Scientist: The target is a DUF2493 domain-containing protein from Candidatus Cloacimonadota, possibly just one domain of it: MKLAVIGNKDFFGYKLFCKTISRHQNITTIISGGAPGTDAMAKRYAAENEIDFLEFPPQYDKFGPEAKHYRDRQIVDNCDMVLAFWDGNCEGTSYTIDYARKIKKKVIIKKIICQDVHI

The starting design is a 69-residue minibinder: MSFEEFAEIFSGLEDGSLSDEEVFIYYHIALDFYRMVRNNDGYTQEEREFVIDVLEEVQDIMNERMEEQ

Predicted complex (target, then binder):
Amino acid sequence: MKLAVIGNKDFFGYKLFCKTISRHQNITTIISGGAPGTDAMAKRYAAENEIDFLEFPPQYDKFGPEAKHYRDRQIVDNCDMVLAFWDGNCEGTSYTIDYARKIKKKVIIKKIICQDVHI
Amino acid sequence: MSFEEFAEIFSGLEDGSLSDEEVFIYYHIALDFYRMVRNNDGYTQEEREFVIDVLEEVQDIMNERMEEQ
Repeated sequence: MKLAVIGNKDFFGYKLFCKTISRHQNITTIISGGAPGTDAMAKRYAAENEIDFLEFPPQYDKFGPEAKHYRDRQIVDNCDMVLAFWDGNCEGTSYTIDYARKIKKKVIIKKIICQDVHI
Repeated sequence: MSFEEFAEIFSGLEDGSLSDEEVFIYYHIALDFYRMVRNNDGYTQEEREFVIDVLEEVQDIMNERMEEQ
């Protein structure tokens, strides 16, 4: 299975990341966007578990302001399923989830805490 | 806050000694410092990696406590 991993750029909870992703069996490739946080943890996990890793960075020189959205669609188009680590508010992650649902890709959302917590 | 001050705060941090409120406070400190240093040429790669390691630890503590509720 080709698993797309998306999520908040300020999420670094690797124990929770590993616990969540390890529930998915037969992962042959992890697909990510090359951003910090969730994407960086996906790369780390793939390396530690000897899983093939495919990265789609934004191509600003080709696509200008739409480079991130085009990259997000590339991620989804090339996967069998999406695993999203999402706080419910990150717009970039929301866009990718909406696109995946539109083209009928399976999406699993792990709710995370990544925004300022008011005390 | 300087990197040295940040490192002193978090070098002695022990999960078992913190209230839930203190964990959230330390999470905010770590996150704010990460946001300051992540694209700042005034910090070394080693310093940025230390900040990421701290943020990882505090987020994991916070996530575990949220799951216990």

Where does it sit?

Colleague: Its second and third helices lie against the target's Asp10 to Gly13 loop, the helix beginning at Tyr14, and the tail from Ile113 to Ile119. The site mixes hydrophobic side chains, such as Phe12 and Leu16, with charged ones, such as Asp10, Lys19 and Arg44. All structures and effects of sequence changes here are inferred from computational predictions, not measured.

Scientist: Taking the best design so far as the parent sequence each time, what does Leu31Thr + Glu56Asp do?

Colleague: It is predicted to weaken binding. In the parent sequence, Leu31 in helix 2 rests against the target's Asp10, while Glu56 in helix 3 touches Phe12 and Tyr14 and forms a salt bridge with Arg44. The variant has no reliable pose. Both replacements are shorter and may fall short of their partners, but their effects can't be separated.

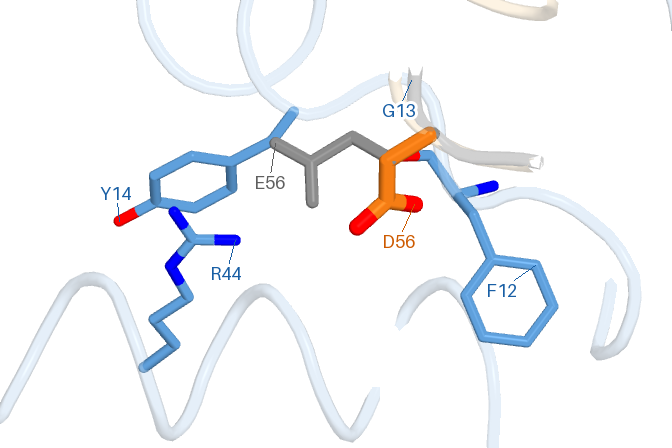
Glu56Asp near the target's Phe12, Tyr14 and Arg44, with the old side chain gray, the new one orange and target residues blue. These views use one predicted model apiece and draw its polar contacts as dashes; the discussion ignores those that don't recur across predictions.

Scientist: And Ile25Ser + Leu55Arg + Glu64Gln?

Colleague: Weaker binding is predicted, with no dependable placement on the target. The binder's Ile25 normally meets the target's Ile119, Leu55 lies against Phe12, and Glu64 only grazes Lys15. Replacing hydrophobic partners with a small polar residue and a charged one is a plausible cause.

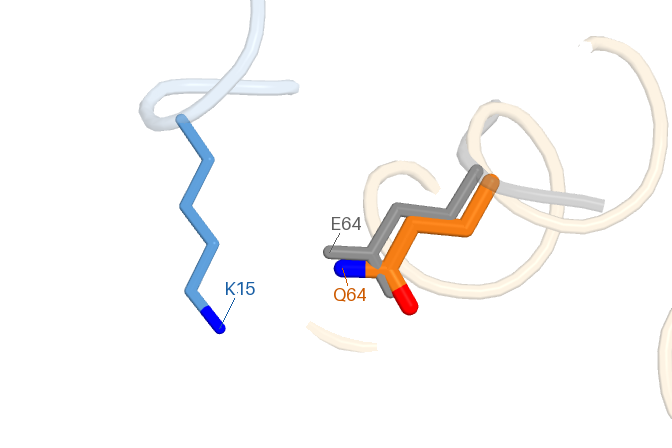
Glu64Gln beside the target's Lys15.

Scientist: What about Asp32Ile + Leu55Glu + Glu56Leu?

Colleague: This set is predicted to weaken binding, and its pose is uncertain. Removing the binder's Asp32 could relieve repulsion from the target's Asp116. However, Glu55 would put a charge beside Phe12, and Leu56 cannot form the salt bridge with Arg44. Either might outweigh that relief.

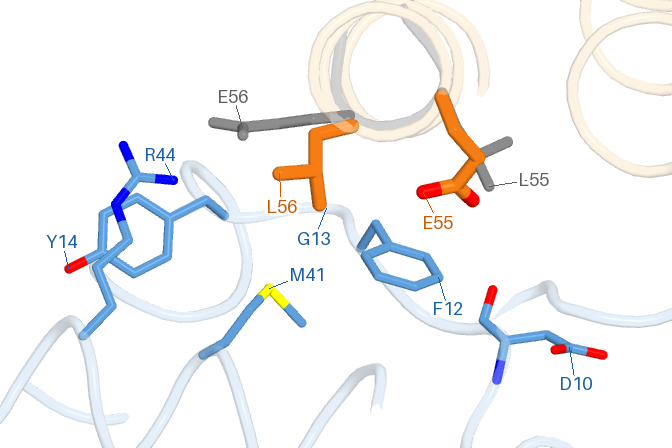
Glu56Leu + Leu55Glu near the target's Phe12, Tyr14 and Arg44.

Scientist: How does Tyr34His fare?

Colleague: Binding is predicted to weaken. Tyr34, in helix 2, lies against the target's Phe12, and the histidine variant cannot be placed with confidence. A smaller, more polar ring may cover Phe12 less well in this particular parent sequence.

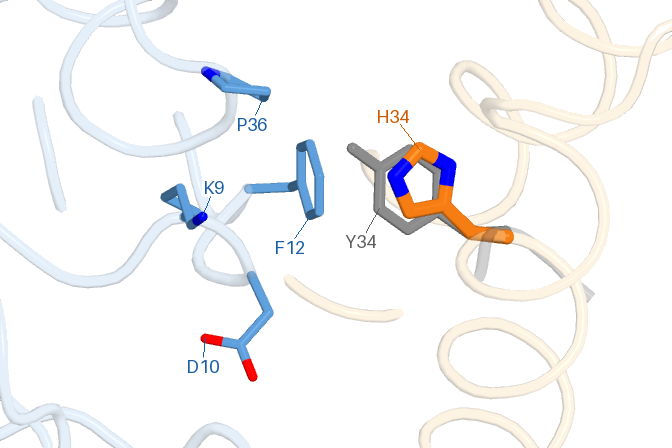
Tyr34His near the target's Lys9, Asp10, Phe12 and Pro36.

Scientist: What happens with Glu21Tyr + Asp60Tyr?

Colleague: The pair is predicted to weaken binding, leaving no trustworthy pose. The binder's Glu21 has no lasting target contact, whereas Asp60 touches Gly13 and Lys15 and hydrogen-bonds to the backbone of Tyr14 and Lys15. That makes position 60 the likelier cause, though it isn't isolated here.

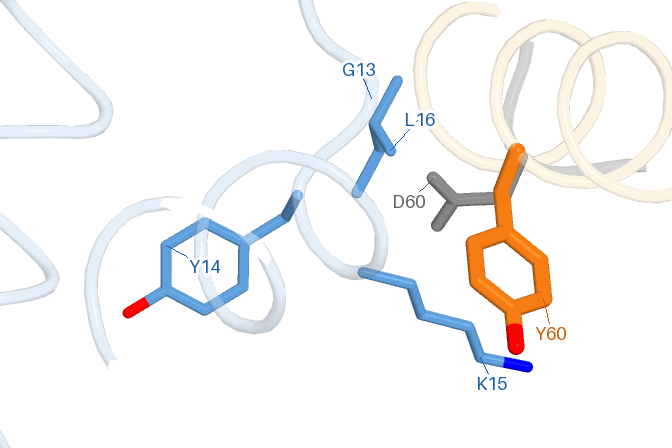
Asp60Tyr beside the target's Gly13, Tyr14, Lys15 and Leu16.

Scientist: And Leu31Ile?

Colleague: It is predicted to strengthen binding, so this variant becomes the parent sequence. Both side chains rest against the target's Asp10, so the contacts don't explain the gain. Isoleucine branches closer to the backbone and may simply fit the space better.

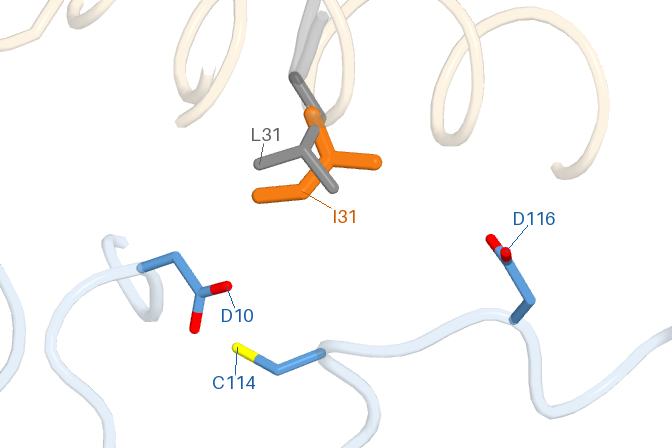
Leu31Ile near the target's Asp10, Cys114 and Asp116.

Scientist: What does Asn63Asp do?

Colleague: Predicted binding weakens sharply. Asn63, in helix 3, sits against the target's Leu16, and with aspartate there is no reliable pose. The shape hardly changes, which suggests that a negative charge is costly beside this hydrophobic surface.

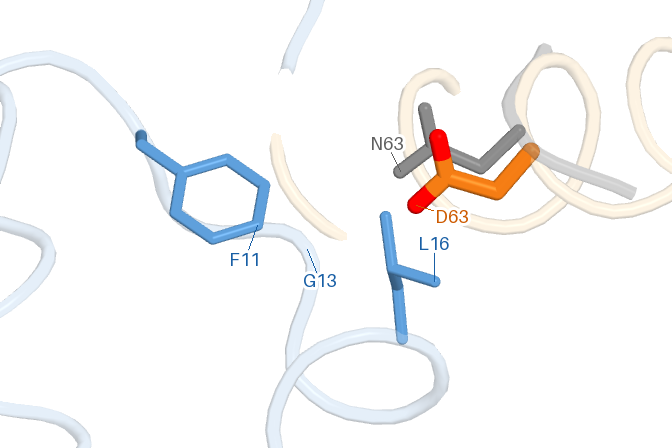
Asn63Asp near the target's Phe11, Gly13 and Leu16.

Scientist: How about Asp60Leu?

Colleague: It is predicted to weaken binding greatly, and the pose becomes uncertain. The target's Tyr14 and Lys15 lie at the start of a helix, where backbone NH groups lack partners within the helix and a carboxylate suits them well. Leucine is similar in shape to aspartate but cannot accept those hydrogen bonds, which probably explains the loss.

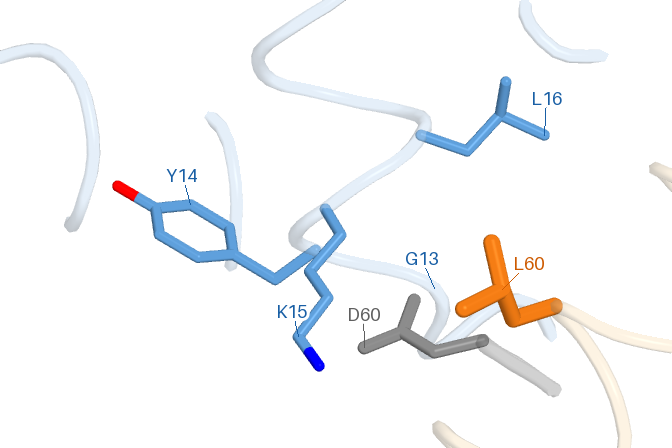
Asp60Leu beside the target's Gly13, Tyr14, Lys15 and Leu16.

Scientist: And Phe24Gln?

Colleague: Predicted binding is essentially unchanged, and the parent sequence stays. The binder's Phe24 touches the target's Val117 in the starting design but has no stable contact in the current parent sequence, and glutamine only brushes Val117. Elsewhere, the binder's Glu67 gains a salt bridge with Lys110. An aromatic ring seems unnecessary at position 24.

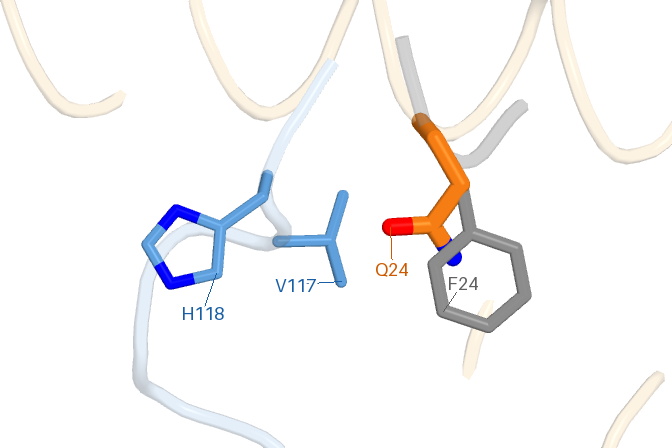
Phe24Gln near the target's Val117 and His118.

Scientist: What comes of Ile31Leu + Arg35Gln?

Colleague: Together they are predicted to weaken binding. Position 31 shifts from the target's Asp10 to Gln115 and Asp116, and position 35 loses its salt bridge with Asp10 without finding another steady partner. New contacts from the binder's Tyr27 to Gln115 and Asn63 to Ile113 evidently don't compensate. Since this also undoes the favorable Leu31Ile, the salt bridge can't take all the blame.

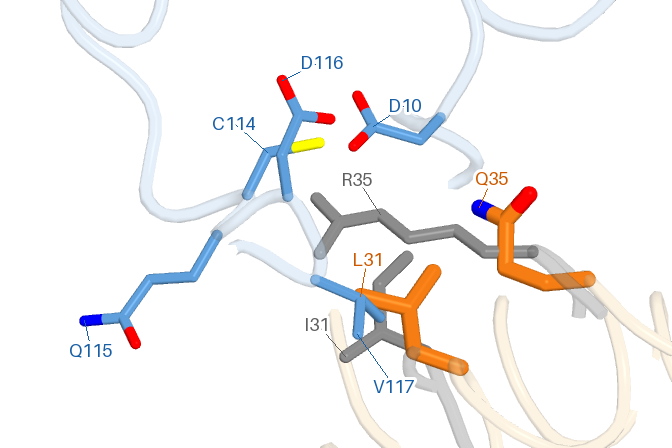
Ile31Leu + Arg35Gln near the target's Asp10, Gln115 and Asp116.

Scientist: What about Asp60Lys?

Colleague: The prediction is for much weaker binding, without a dependable pose. Lysine cannot accept hydrogen bonds from the target's Tyr14 and Lys15 backbone, and it would bring positive charge near Lys15. With tyrosine, leucine and lysine all in weaker predicted binders, the site appears to need a compact hydrogen-bond acceptor.

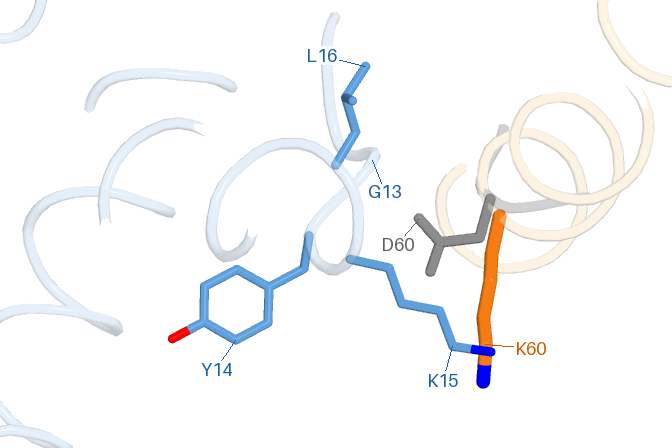
Asp60Lys beside the target's Gly13, Tyr14, Lys15 and Leu16.

Scientist: How does Phe24Thr + His28Lys do?

Colleague: The pair is predicted to strengthen binding, and both substitutions carry forward. Thr24 settles against the target's Val117, where phenylalanine has no steady contact. Lys28 gives up histidine's contact with Asp116 and finds no lasting replacement, while the binder's Tyr34 gains a hydrogen bond to the Lys9 backbone. Helix 2 may be sitting a little differently, but neither substitution can be credited alone.

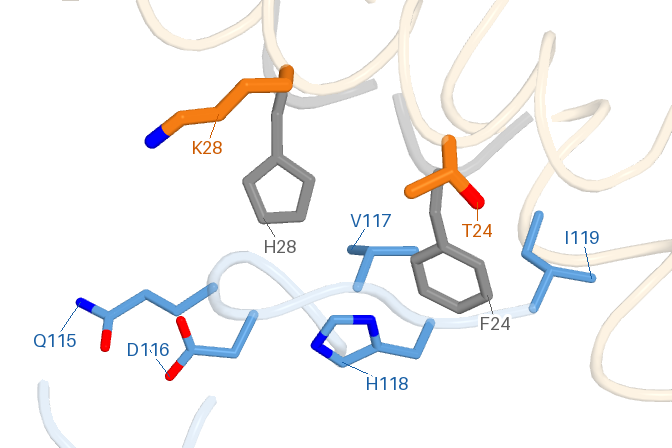
His28Lys + Phe24Thr near the target's Asp116, Val117 and Ile119.

Scientist: And Tyr27Asn + Asn63Tyr?

Colleague: Stronger binding is predicted, making this the new parent sequence. Where Asn63 touches only the target's Leu16, Tyr63 spreads across Phe11, Leu16, Ile112 and Ile113 and hydrogen-bonds to the Ile113 backbone. Position 27 gives up backbone hydrogen bonds to Ile113 and Cys114 and packing against Cys114 and Val117, with asparagine just grazing Gln115.

Elsewhere, the binder's Lys28 reaches Val117 and Ile119 and Arg35 bonds to the Gln115 backbone, while Thr24 leaves Val117 and Tyr34 leaves Lys9 and Asp10. A large uncharged ring plausibly suits the hydrophobic patch, though removing Tyr27 may help free Ile113 for it.

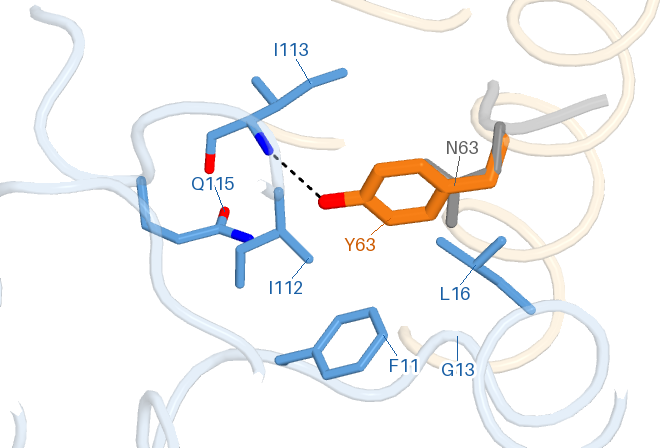
Asn63Tyr near the target's Phe11, Leu16, Ile112 and Ile113.

Scientist: What does Ile29Thr + Gln59Glu do?

Colleague: It is predicted to weaken binding severely. Position 29 loses only a faint contact with the target's Ile119. Gln59 hydrogen-bonds to the backbone of Asp10, Phe12 and Gly13; glutamate keeps the Phe12 and Gly13 bonds and gains contacts with Phe11 and Gln115, but loses the bond to Asp10. The binder's Arg38 also loses its salt bridge with Asp10, Lys28 leaves Ile119, and Glu67 leaves Leu16.

Glutamine can both donate and accept hydrogen bonds, whereas charged glutamate only accepts. That mismatch with the loop is a likely cause, though it isn't tested alone.

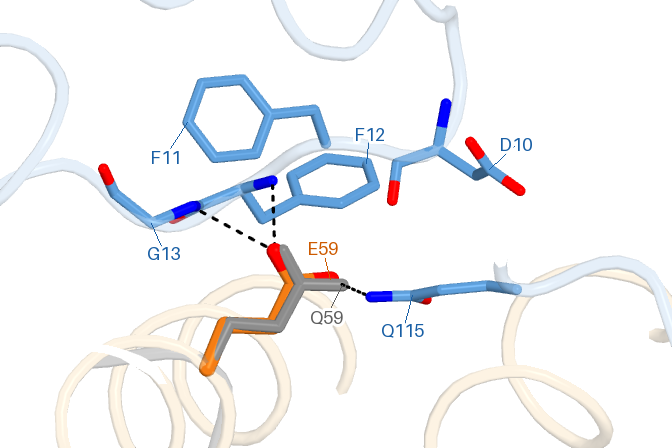
Gln59Glu near the target's Asp10, Phe12, Gly13 and Gln115.

Scientist: How about Ile31Gln?

Colleague: Binding is predicted to weaken. Glutamine keeps the contact with the target's Asp10, adds a hydrogen bond to its backbone and touches Gln115. However, the binder's Lys28 loses Ile119, and Arg38 loses its salt bridge with Asp10. An extra hydrogen bond need not help, and isoleucine's compact shape may suit the neighboring contacts better.

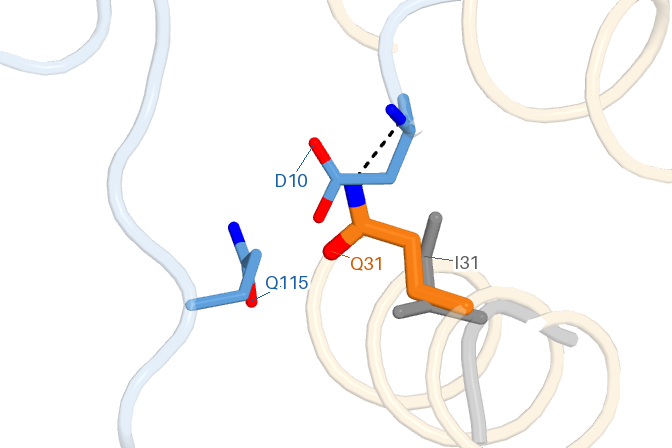
Ile31Gln beside the target's Asp10 and Gln115.

Scientist: And Glu21Lys + Gln45Lys?

Colleague: Predicted binding stays about the same, so neither is kept. Neither position holds a steady target contact before or after. The binder's Asn27 gains a hydrogen bond to Gln115, Arg35 loses its bond to that residue's backbone, and Arg38 leaves Asp10 and approaches the like-charged Lys9. That the Arg38 salt bridge can go without a clear predicted cost suggests it isn't essential.

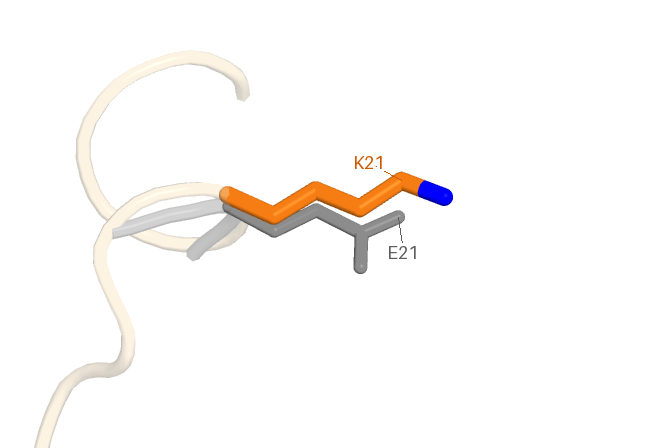
Glu21Lys, with no target residue close enough to be drawn.

Scientist: What happens with Tyr34His + Glu49Asp + Met66Leu?

Colleague: The combination is predicted to strengthen binding, and all three are kept. His34 preserves the contact with the target's Phe12, and position 49 has no steady contact either way. Position 66 moves from Ile113 to Val117 and Ile119. The binder's Asp20 and Val23 gain contact with Ile119 and Thr24 with Val117, while Lys28 leaves both and Arg35 loses its Gln115 backbone bond.

Repacking of the target's tail may account for the gain, but no substitution is isolated. Tyr34His alone is predicted to weaken the starting design's binding, so its effect may depend on context, or the other substitutions may offset it.

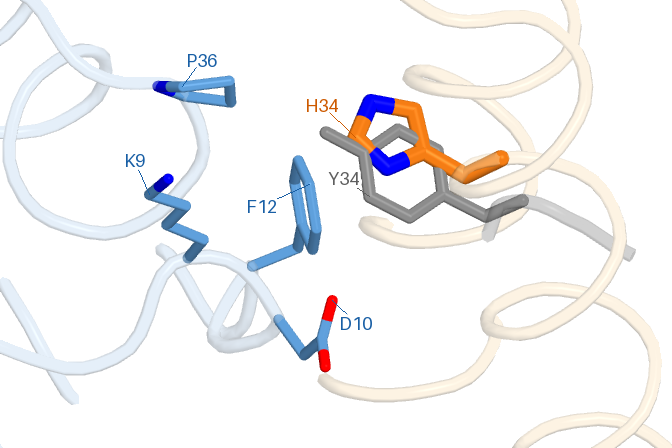
Tyr34His near the target's Lys9, Asp10, Phe12 and Pro36.

Scientist: Which design is best overall?

Colleague: That last variant, with a confidently modelled interface and far stronger predicted binding than the start. It carries Phe24Thr + Tyr27Asn + His28Lys + Leu31Ile + Tyr34His + Glu49Asp + Asn63Tyr + Met66Leu.

Its sequence is: MSFEEFAEIFSGLEDGSLSDEEVTIYNKIAIDFHRMVRNNDGYTQEERDFVIDVLEEVQDIMYERLEEQ

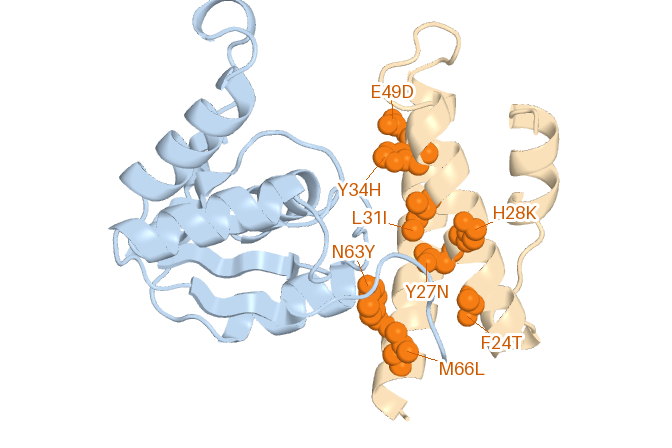
The final complex, with the target pale blue, the binder pale orange and side chains that differ from the start as orange spheres.

Scientist: So what does this target want from a binder?

Colleague: The predictions favor precise backbone recognition surrounded by hydrophobic packing. The binder's Asp60 supplies a compact acceptor for the target's Tyr14 and Lys15 backbone, and Gln59 supplies a neutral amide for the Asp10 to Gly13 loop. They favor isoleucine at 31 against Asp10, and, alongside Asn27, tyrosine at 63 over Phe11 and Leu16.

In the best model, the binder's His34, Ile52 and Leu55 surround Phe12, while Val23, Thr24, Met62 and Leu66 hold the tail's Val117 and Ile119. Salt bridges join the binder's Arg35 to Asp10, Glu56 to Arg44 and Glu67 to Lys19, although their individual worth is untested.

The predictions argue most clearly against hydrophobic or positive side chains at 60, aspartate at 63, and leucine or glutamine in place of Ile31. From combined substitutions, they more tentatively disfavor charge at 55, glutamate at 59, and replacing Arg35 or Glu56.